Reshaping a nanobody against a phage protein

The target is a phage protein: MKENKVITLIIGENEINFEPNIIAYNSMINDMTMDNKIVPIVTYLRRIVWPASKAALDELLQIPGAAMQMVERVNAEYAPKLDIEIKN

The starting nanobody, numbered sequentially along its chain: EVQLLESGGGLVQPGGSLRLSCAASGRTSGILFMAWFRQAPGKERELVSEITRRGNLKYADSVKGRFTISRDNSKNTLYLQMNSLKPEDTAVYYCNAYAVIDARFLDYWGQGTLVTVSS

This is the structural model for those sequences.
């Protein structure tokens, strides 16, 4: 989709551009298991990152805990909390 | 915030059966998968059984064929049917849920329910 939102993270000196999509997001969510939480996250980040940011992403992913921190920040923008009410 | 409440533990003889329940409440729509863990005295907490978001079931080798995990989505309740119980199954059993709440991945745990298998 040409209208996907681009989410840019600034991590130290790195600028990493991500373009999330619902298919990739849902695959990450549905693939998680008790002993396989991080791989779906890394797969998702690699799937949605712009090619120009890929090398920087791969370097950042060497840092313990980086994948989780990045995905949570991206998802705060891509999958925000909705205020859902039932009308009576 | 997800709250988990286990029930169904107790004292049972070897070869007996118990059914554990875990009622989930709060923001349960964020739950990705749920699991049963157990911790015997002096041992590390271990995975007993898991049900994933896709509906796949996983069992520890030590309980395979004897335990059955199931989920009732209408009641937000996870079950563990434990048959052919052995003294080695004695442990505190914990319900676990992994969830996405406000874009964050969080583990939730119940307080546990004691299962004692003894003559």
């Amino acid at each position: 989709m040409k209208e996907n939102k681009v989410i840019t993270l600034i991590i130290g000196e790195n600028e990493i551009n991500f373009e999330p999509n619902i298919i990739a997001y849902n695959s990450m969510i549905n693939d998680m298991t008790m002993d396989n939480k991080i791989v779906p996250i890394v797969t998702y980040l690699r799937r949605i990152v712009w090619p120009a940011s890929k090398a920087a992403l791969d370097e950042l992913l060497q840092i313990p805990g980086a994948a989780m921190q990045m995905v949570e920040r991206v998802n705060a923008e891509y999958a925000p909390k909705l205020d859902i009410e039932i009308k009576n | 915030e997800v709250q988990l409440l286990e029930s169904g533990g107790g004292l049972v003889q070897p070869g007996g059966s118990l059914r554990l329940s875990c009622a989930a409440s709060g923001r349960t729509s964020g739950i990705l998968f749920m699991a049963w863990f157990r911790q015997a005295p002096g041992k590390e907490r271990e995975l007993v059984s898991e049900i994933t978001r896709r509906g796949n079931l996983k069992y520890a080798d030590s309980v395979k064929g004897r335990f059955t995990i199931s989920r009732d989505n209408s009641k937000n309740t996870l079950y563990l049917q434990m048959n052919s119980l052995k003294p080695e199954d004695t442990a505190v059993y914990y319900c676990n849920a992994y969830a996405v709440i406000d874009a964050r991945f969080l583990d939730y745990w119940g307080q546990g329910t004691l299962v004692t298998v003894s003559s």

Nothing here is measured; all structures and effects on binding are computed predictions.

R53S+D102Q: keep or toss? In the starting design, our reference for now, the binder's R53 in CDR2 lies against target I29 and hydrogen-bonds to N30, while D102 in CDR3 touches target K81. Toss; predicted binding worsens. Serine hydrogen-bonds to the target backbone at I29, N30 and M32, and glutamine still reaches K81. Lost arginine packing may matter, but either replacement could be responsible.

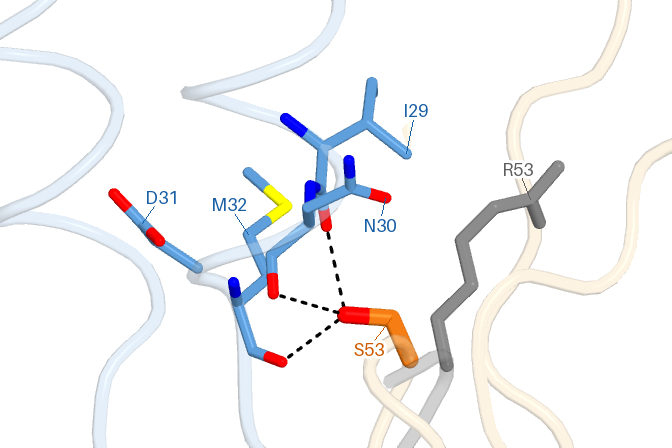
R53S beside target I29, N30, D31 and M32, with the old side chain gray, the new one orange and target residues blue. These views use one predicted model apiece and draw its polar contacts as dashes; the description keeps to bonds found in a majority of the models.

What does F33R+D107K do to affinity? F33 in CDR1 covers target M32, T33, M34 and K37, and D107 in CDR3 forms a salt bridge with that lysine. Predicted affinity falls sharply, and no reliable complex emerges. Two new positive charges near target K37 plausibly repel it, though their effects cannot be separated.

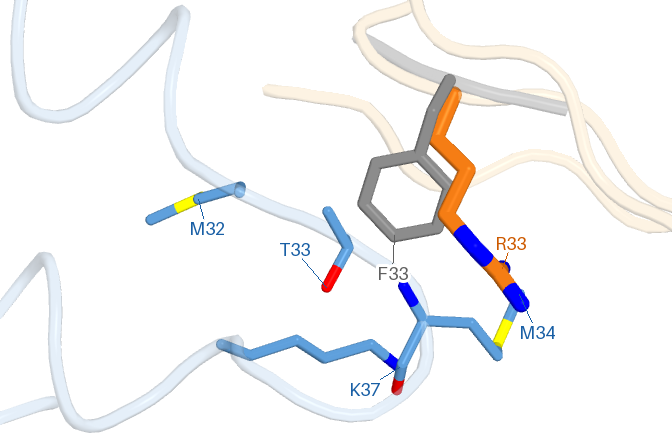
F33R laid onto the reference's pose, with target M32, T33, M34 and K37.

Is E50F+R53I a stronger binder than the reference, or a weaker one? E50 in CDR2 touches target T33 and hydrogen-bonds to the M34 backbone; R53 bonds to target N30. A much weaker one, by prediction, with no convincing placement on the target. Neither new side chain can hydrogen-bond, which may explain the loss.

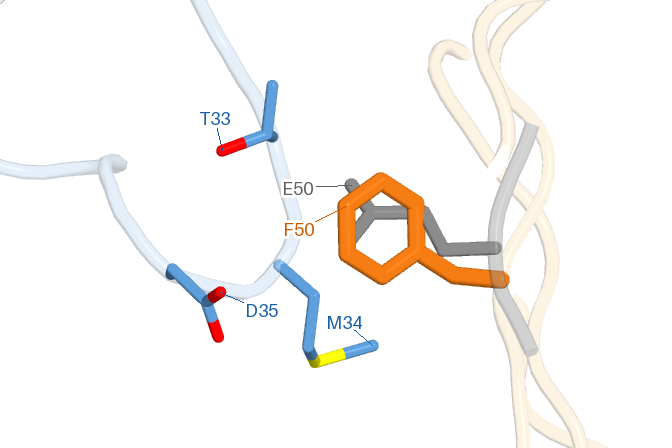
E50F near target T33, M34 and D35.

Is R104K predicted to bind more strongly? R104 in CDR3 rests against E72 on a target helix. No, it appears comparable, so the reference stays. Lysine keeps the contact, and either long, positive side chain seems to suit the glutamate.

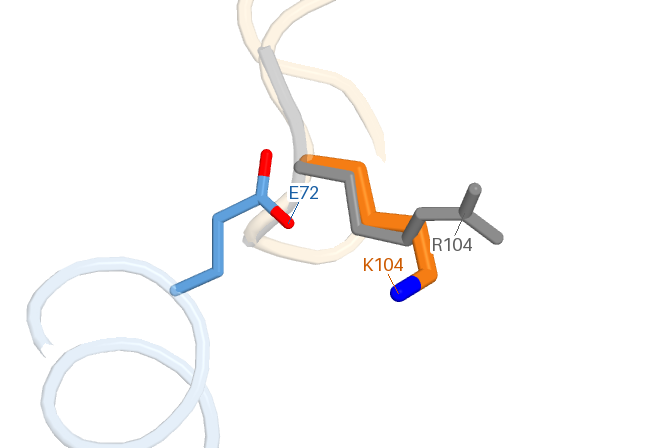
R104K next to target E72.

Does R53W, which replaces the arginine lying against target I29 and N30, outperform the reference? No, it is predicted to underperform. Tryptophan only grazes N30, and the binder's neighboring R54 loses both its hydrogen bond to the N30 backbone and its salt bridge with target D31. The binder's F105 gains contact with target I41 but stops packing against E72. The rigid ring probably unsettles this polar patch.

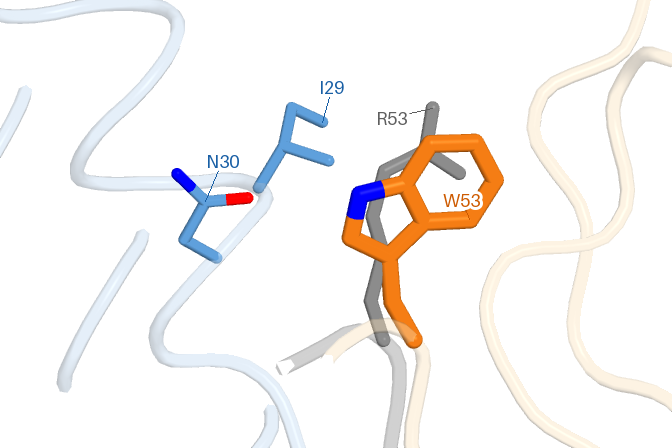
R53W alongside target I29 and N30.

R53W+R104L: keep or toss? The arginines being replaced meet target I29 and N30 at one site and E72 at another. Toss; predicted binding worsens greatly, and the binding mode becomes uncertain. Since R53W alone does less harm, leucine appears to add to the damage, perhaps by leaving E72 without a positive partner.

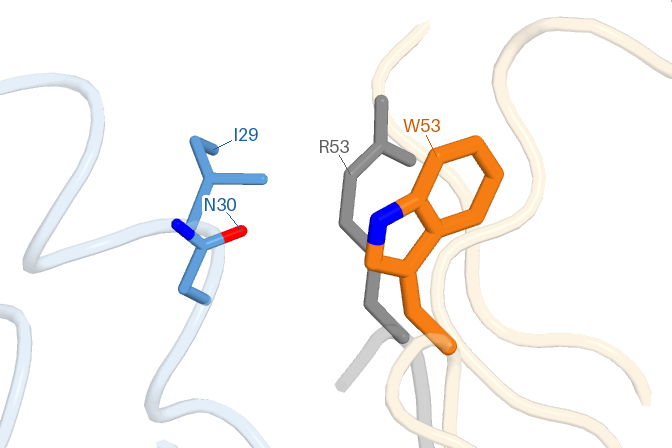
R53W, from the paired variant, with target I29 and N30.

How does F33N+Y98E affect affinity? F33 spans target M32 through M34, and both it and Y98 in CDR3 touch target K37. Predicted affinity drops steeply, with no dependable docking. Glutamate might seem a natural partner for lysine, but exchanging both rings for polar groups probably strips cover from the methionines and the lysine's hydrocarbon stem.

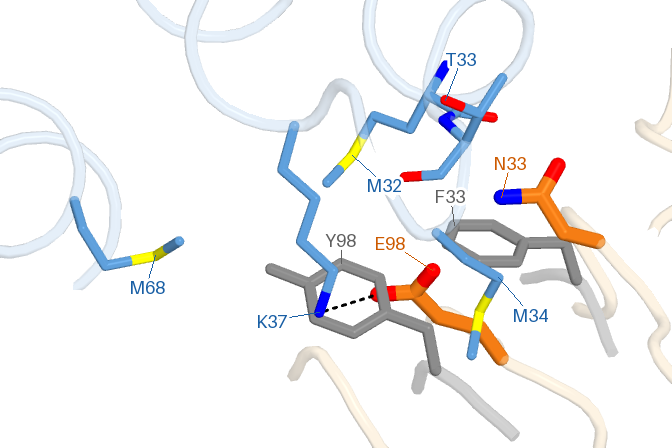
F33N and Y98E among target M32, T33, M34, K37 and M68.

Which better describes Y98F, stronger or weaker than the reference? It removes just the hydroxyl from the ring that lies against target K37. Stronger, the prediction says, and Y98F becomes the reference. Phenylalanine keeps K37 and adds target M32, suggesting that a fully nonpolar ring settles better here.

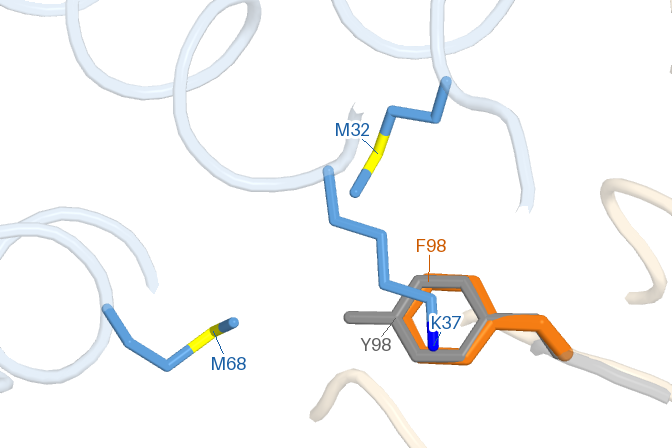
Y98F with target M32, K37 and M68.

Is D102Y expected to bind more strongly? In this reference, D102 only brushes K81 in a target loop. No, it appears to bind far more weakly. Tyrosine makes fuller contact with K81, and the binder's R27 no longer sits near that like charge. Both changes look helpful, so the contacts do not explain the result.

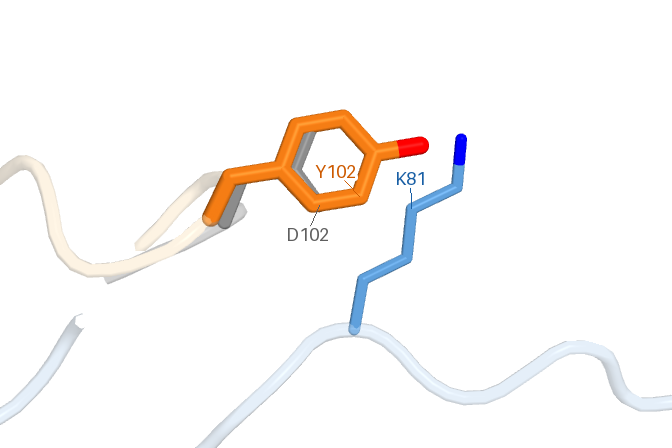
D102Y beside target K81.

Does T52N+F105L outperform the reference? T52 in CDR2 touches target T33. F105 in CDR3 nestles among target I29, M32, M68, V71 and E72, its backbone hydrogen-bonded to E72. No, it is predicted to underperform badly, and its position on the target is unresolved. Leucine may underfill this largely hydrophobic pocket, although T52N could contribute.

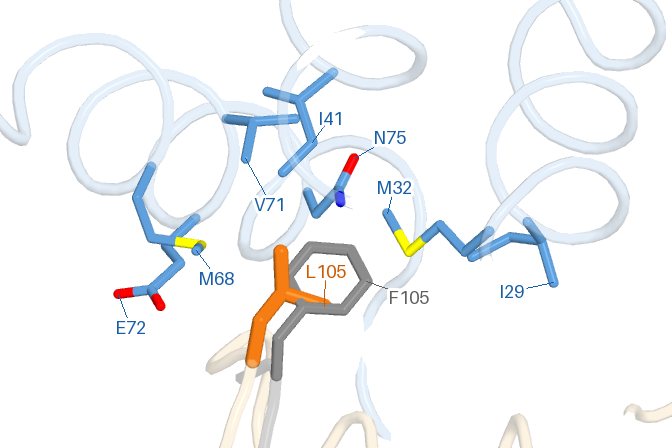
F105L amid target I29, M32, I41, M68, V71, E72 and N75.

V100I+F105V: keep or toss? V100 in CDR3 lightly touches target Y25 and I29, while F105 occupies the pocket by target M32 and M68. Toss; predicted binding is much worse, with no trustworthy arrangement of the pair. Valine is smaller still than leucine, so an underfilled pocket is again plausible, but V100I is not tested alone.

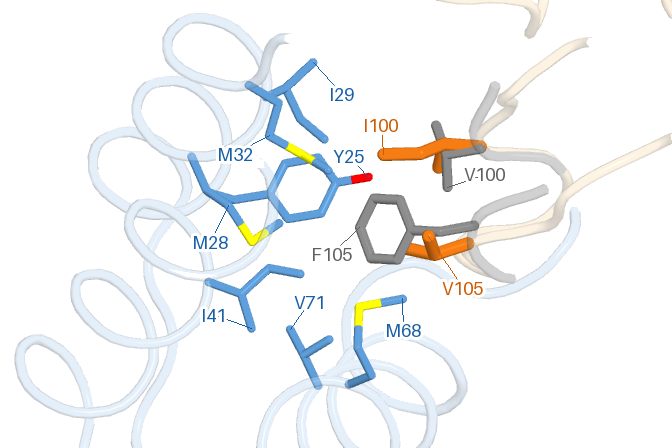
F105V and V100I with target Y25, M28, I29, M32, I41, M68 and V71.

What is the effect of N96Q+R104W on affinity? N96 in CDR3 skims target M34, and R104 now forms a salt bridge with target E72. Predicted affinity decreases greatly. Glutamine still skims M34, and tryptophan lies against E72 without pairing with its charge. The missing salt bridge is a likely cause, though the longer glutamine may share the blame.

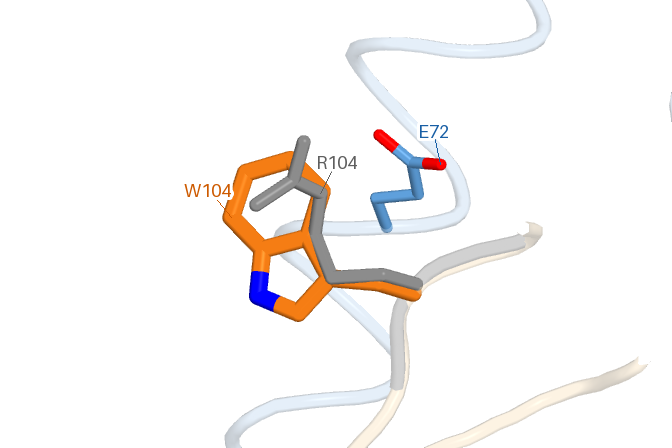
R104W facing target E72.

Is E50D the stronger binder or the weaker? E50 contacts target M34 and hydrogen-bonds to its backbone, while sitting near the like charge of target D35. The weaker, as modelled. Aspartate still touches M34 but loses the hydrogen bond, probably because it is one carbon too short. Easing the repulsion from D35 apparently does not compensate.

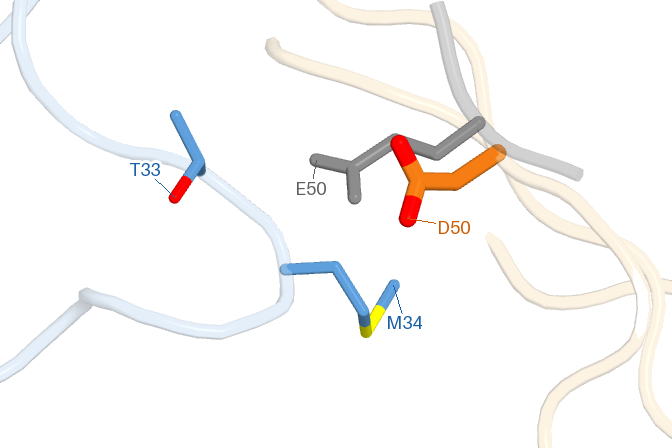
E50D near target T33 and M34.

Is F33L+V100M predicted to bind more strongly? F33 covers target M32, T33, M34 and K37, whereas V100 just reaches target Y25 and I29. Yes, it appears to bind far more strongly, and it becomes the reference, retaining Y98F. Leucine keeps all but K37, and methionine grazes target Y25 and N75. The binder's A35, N96 and F98 now close around target M34, although F98 leaves M32, and R53 and R54 lose their hydrogen bonds to target N30. A smaller hydrophobic residue at 33 may let M34 seat more snugly, but neither replacement can be credited alone.

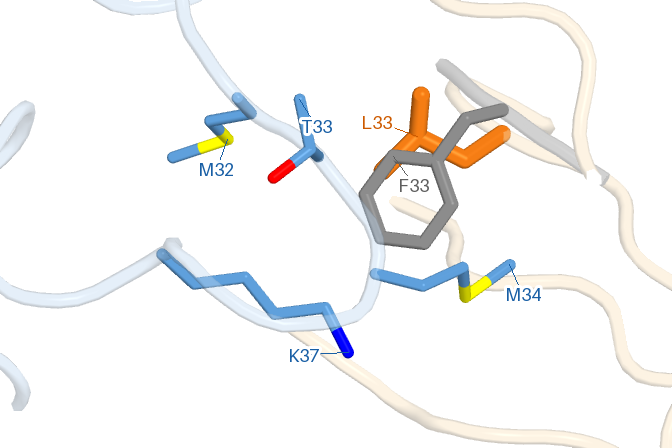
F33L against target M32, T33, M34 and K37.

Does L33S outperform this reference? L33 lies across target M32, T33 and M34. No, it is predicted to fall far short, and no credible complex forms. Small, polar serine presumably leaves the methionines uncovered, in keeping with the earlier pairs that put arginine or asparagine here.

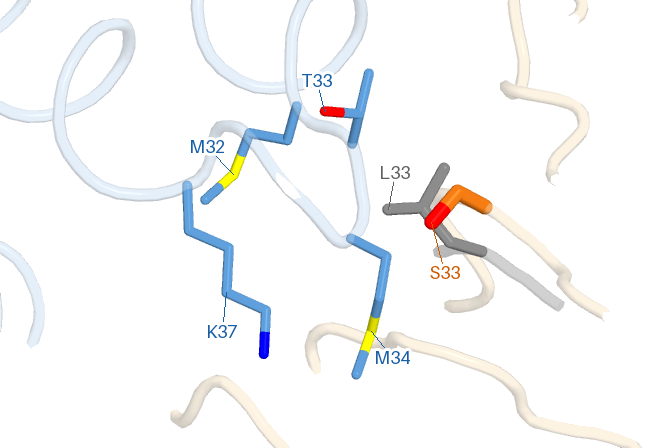
L33S with target M32, T33, M34 and K37.

T52Y: keep or toss? T52 now makes only a glancing contact with target T33. Either; predicted binding is essentially unaffected, and the reference stays. Tyrosine rests more fully on T33, the binder's R53 regains its hydrogen bond to target N30, and E50 is no longer close to target D35. These apparent gains bring no clear benefit, but the position seems to have room for a ring.

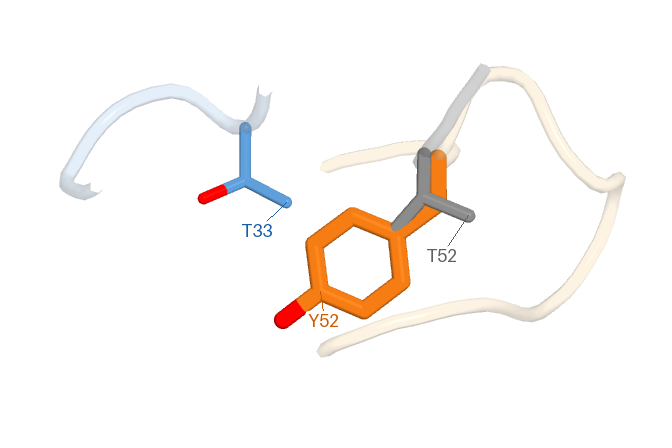
T52Y next to target T33.

How does R27N affect affinity? R27 in CDR1 sits near target K81, one positive charge beside another. There is no discernible effect on predicted affinity, so the replacement is not carried forward. Asparagine makes no lasting contact with the target, which suggests the repulsion costs little.

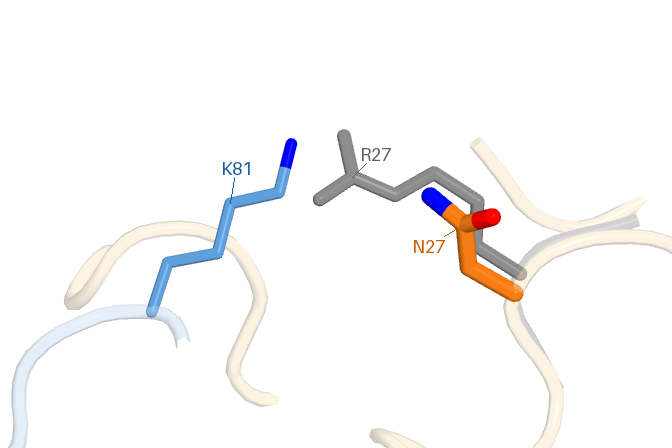
R27N and target K81.

Stronger or weaker than the reference: which describes K58N+F105M? K58 in CDR2 forms a salt bridge with target D35, and F105 contacts target I29, M32, M68 and V71. Much weaker, by prediction. Asparagine loses touch with the target. Methionine keeps M32, M68 and the backbone hydrogen bond to E72, but gives up I29 and V71. The binder's F98 also stops packing against target M34, as does R104 against E72. The broken salt bridge and the emptier pocket may both contribute.

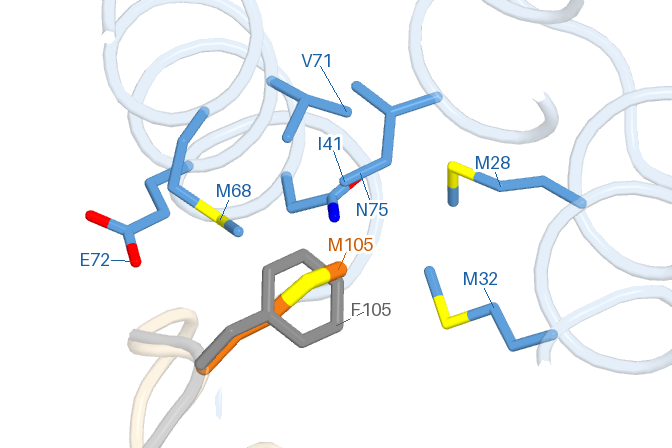
F105M among target M28, M32, I41, M68, V71, E72 and N75.

The best design overall carries F33L+Y98F+V100M and is predicted to bind far better than the start, with a confidently modelled interface: EVQLLESGGGLVQPGGSLRLSCAASGRTSGILLMAWFRQAPGKERELVSEITRRGNLKYADSVKGRFTISRDNSKNTLYLQMNSLKPEDTAVYYCNAFAMIDARFLDYWGQGTLVTVSS

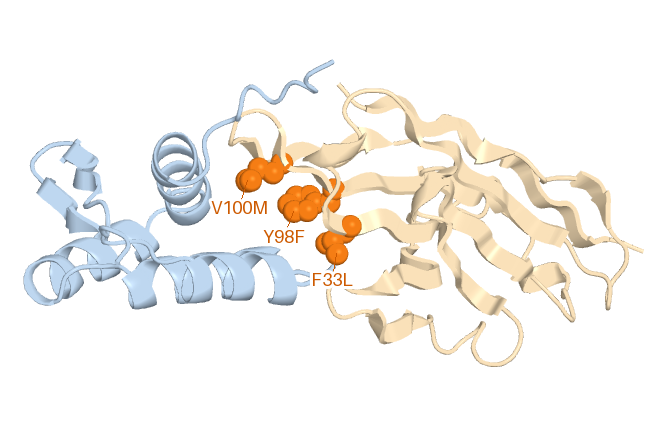
The final complex, with the target pale blue, the binder pale orange and side chains that differ from the start as orange spheres.

What, then, does this target want? The predictions favor close hydrophobic cover for its M32 to M34 loop. The binder supplies leucine at 33 and phenylalanine at 98, with A35, framework L47 and N96 also surrounding target M34. Methionine at 100 accompanies the large gain, though its share is unknown. The pocket formed by target I29, M32, M68 and V71 appears to prefer phenylalanine at 105, bearing in mind that every alternative comes with a second replacement.

Around that core, the predictions favor long polar side chains on the binder: glutamate at 50 to reach the target's M34 backbone, arginine at 53 against I29 and N30, R54 and K58 opposite D31 and D35, and arginine or lysine at 104 opposite E72. Binder positions 27 and 52 tolerate the single replacements tried. The predictions argue against a polar residue at 33, a shorter acid at 50, tryptophan at 53 and tyrosine at 102, and, less directly, against shrinking F105 or removing the charges that pair with the target's.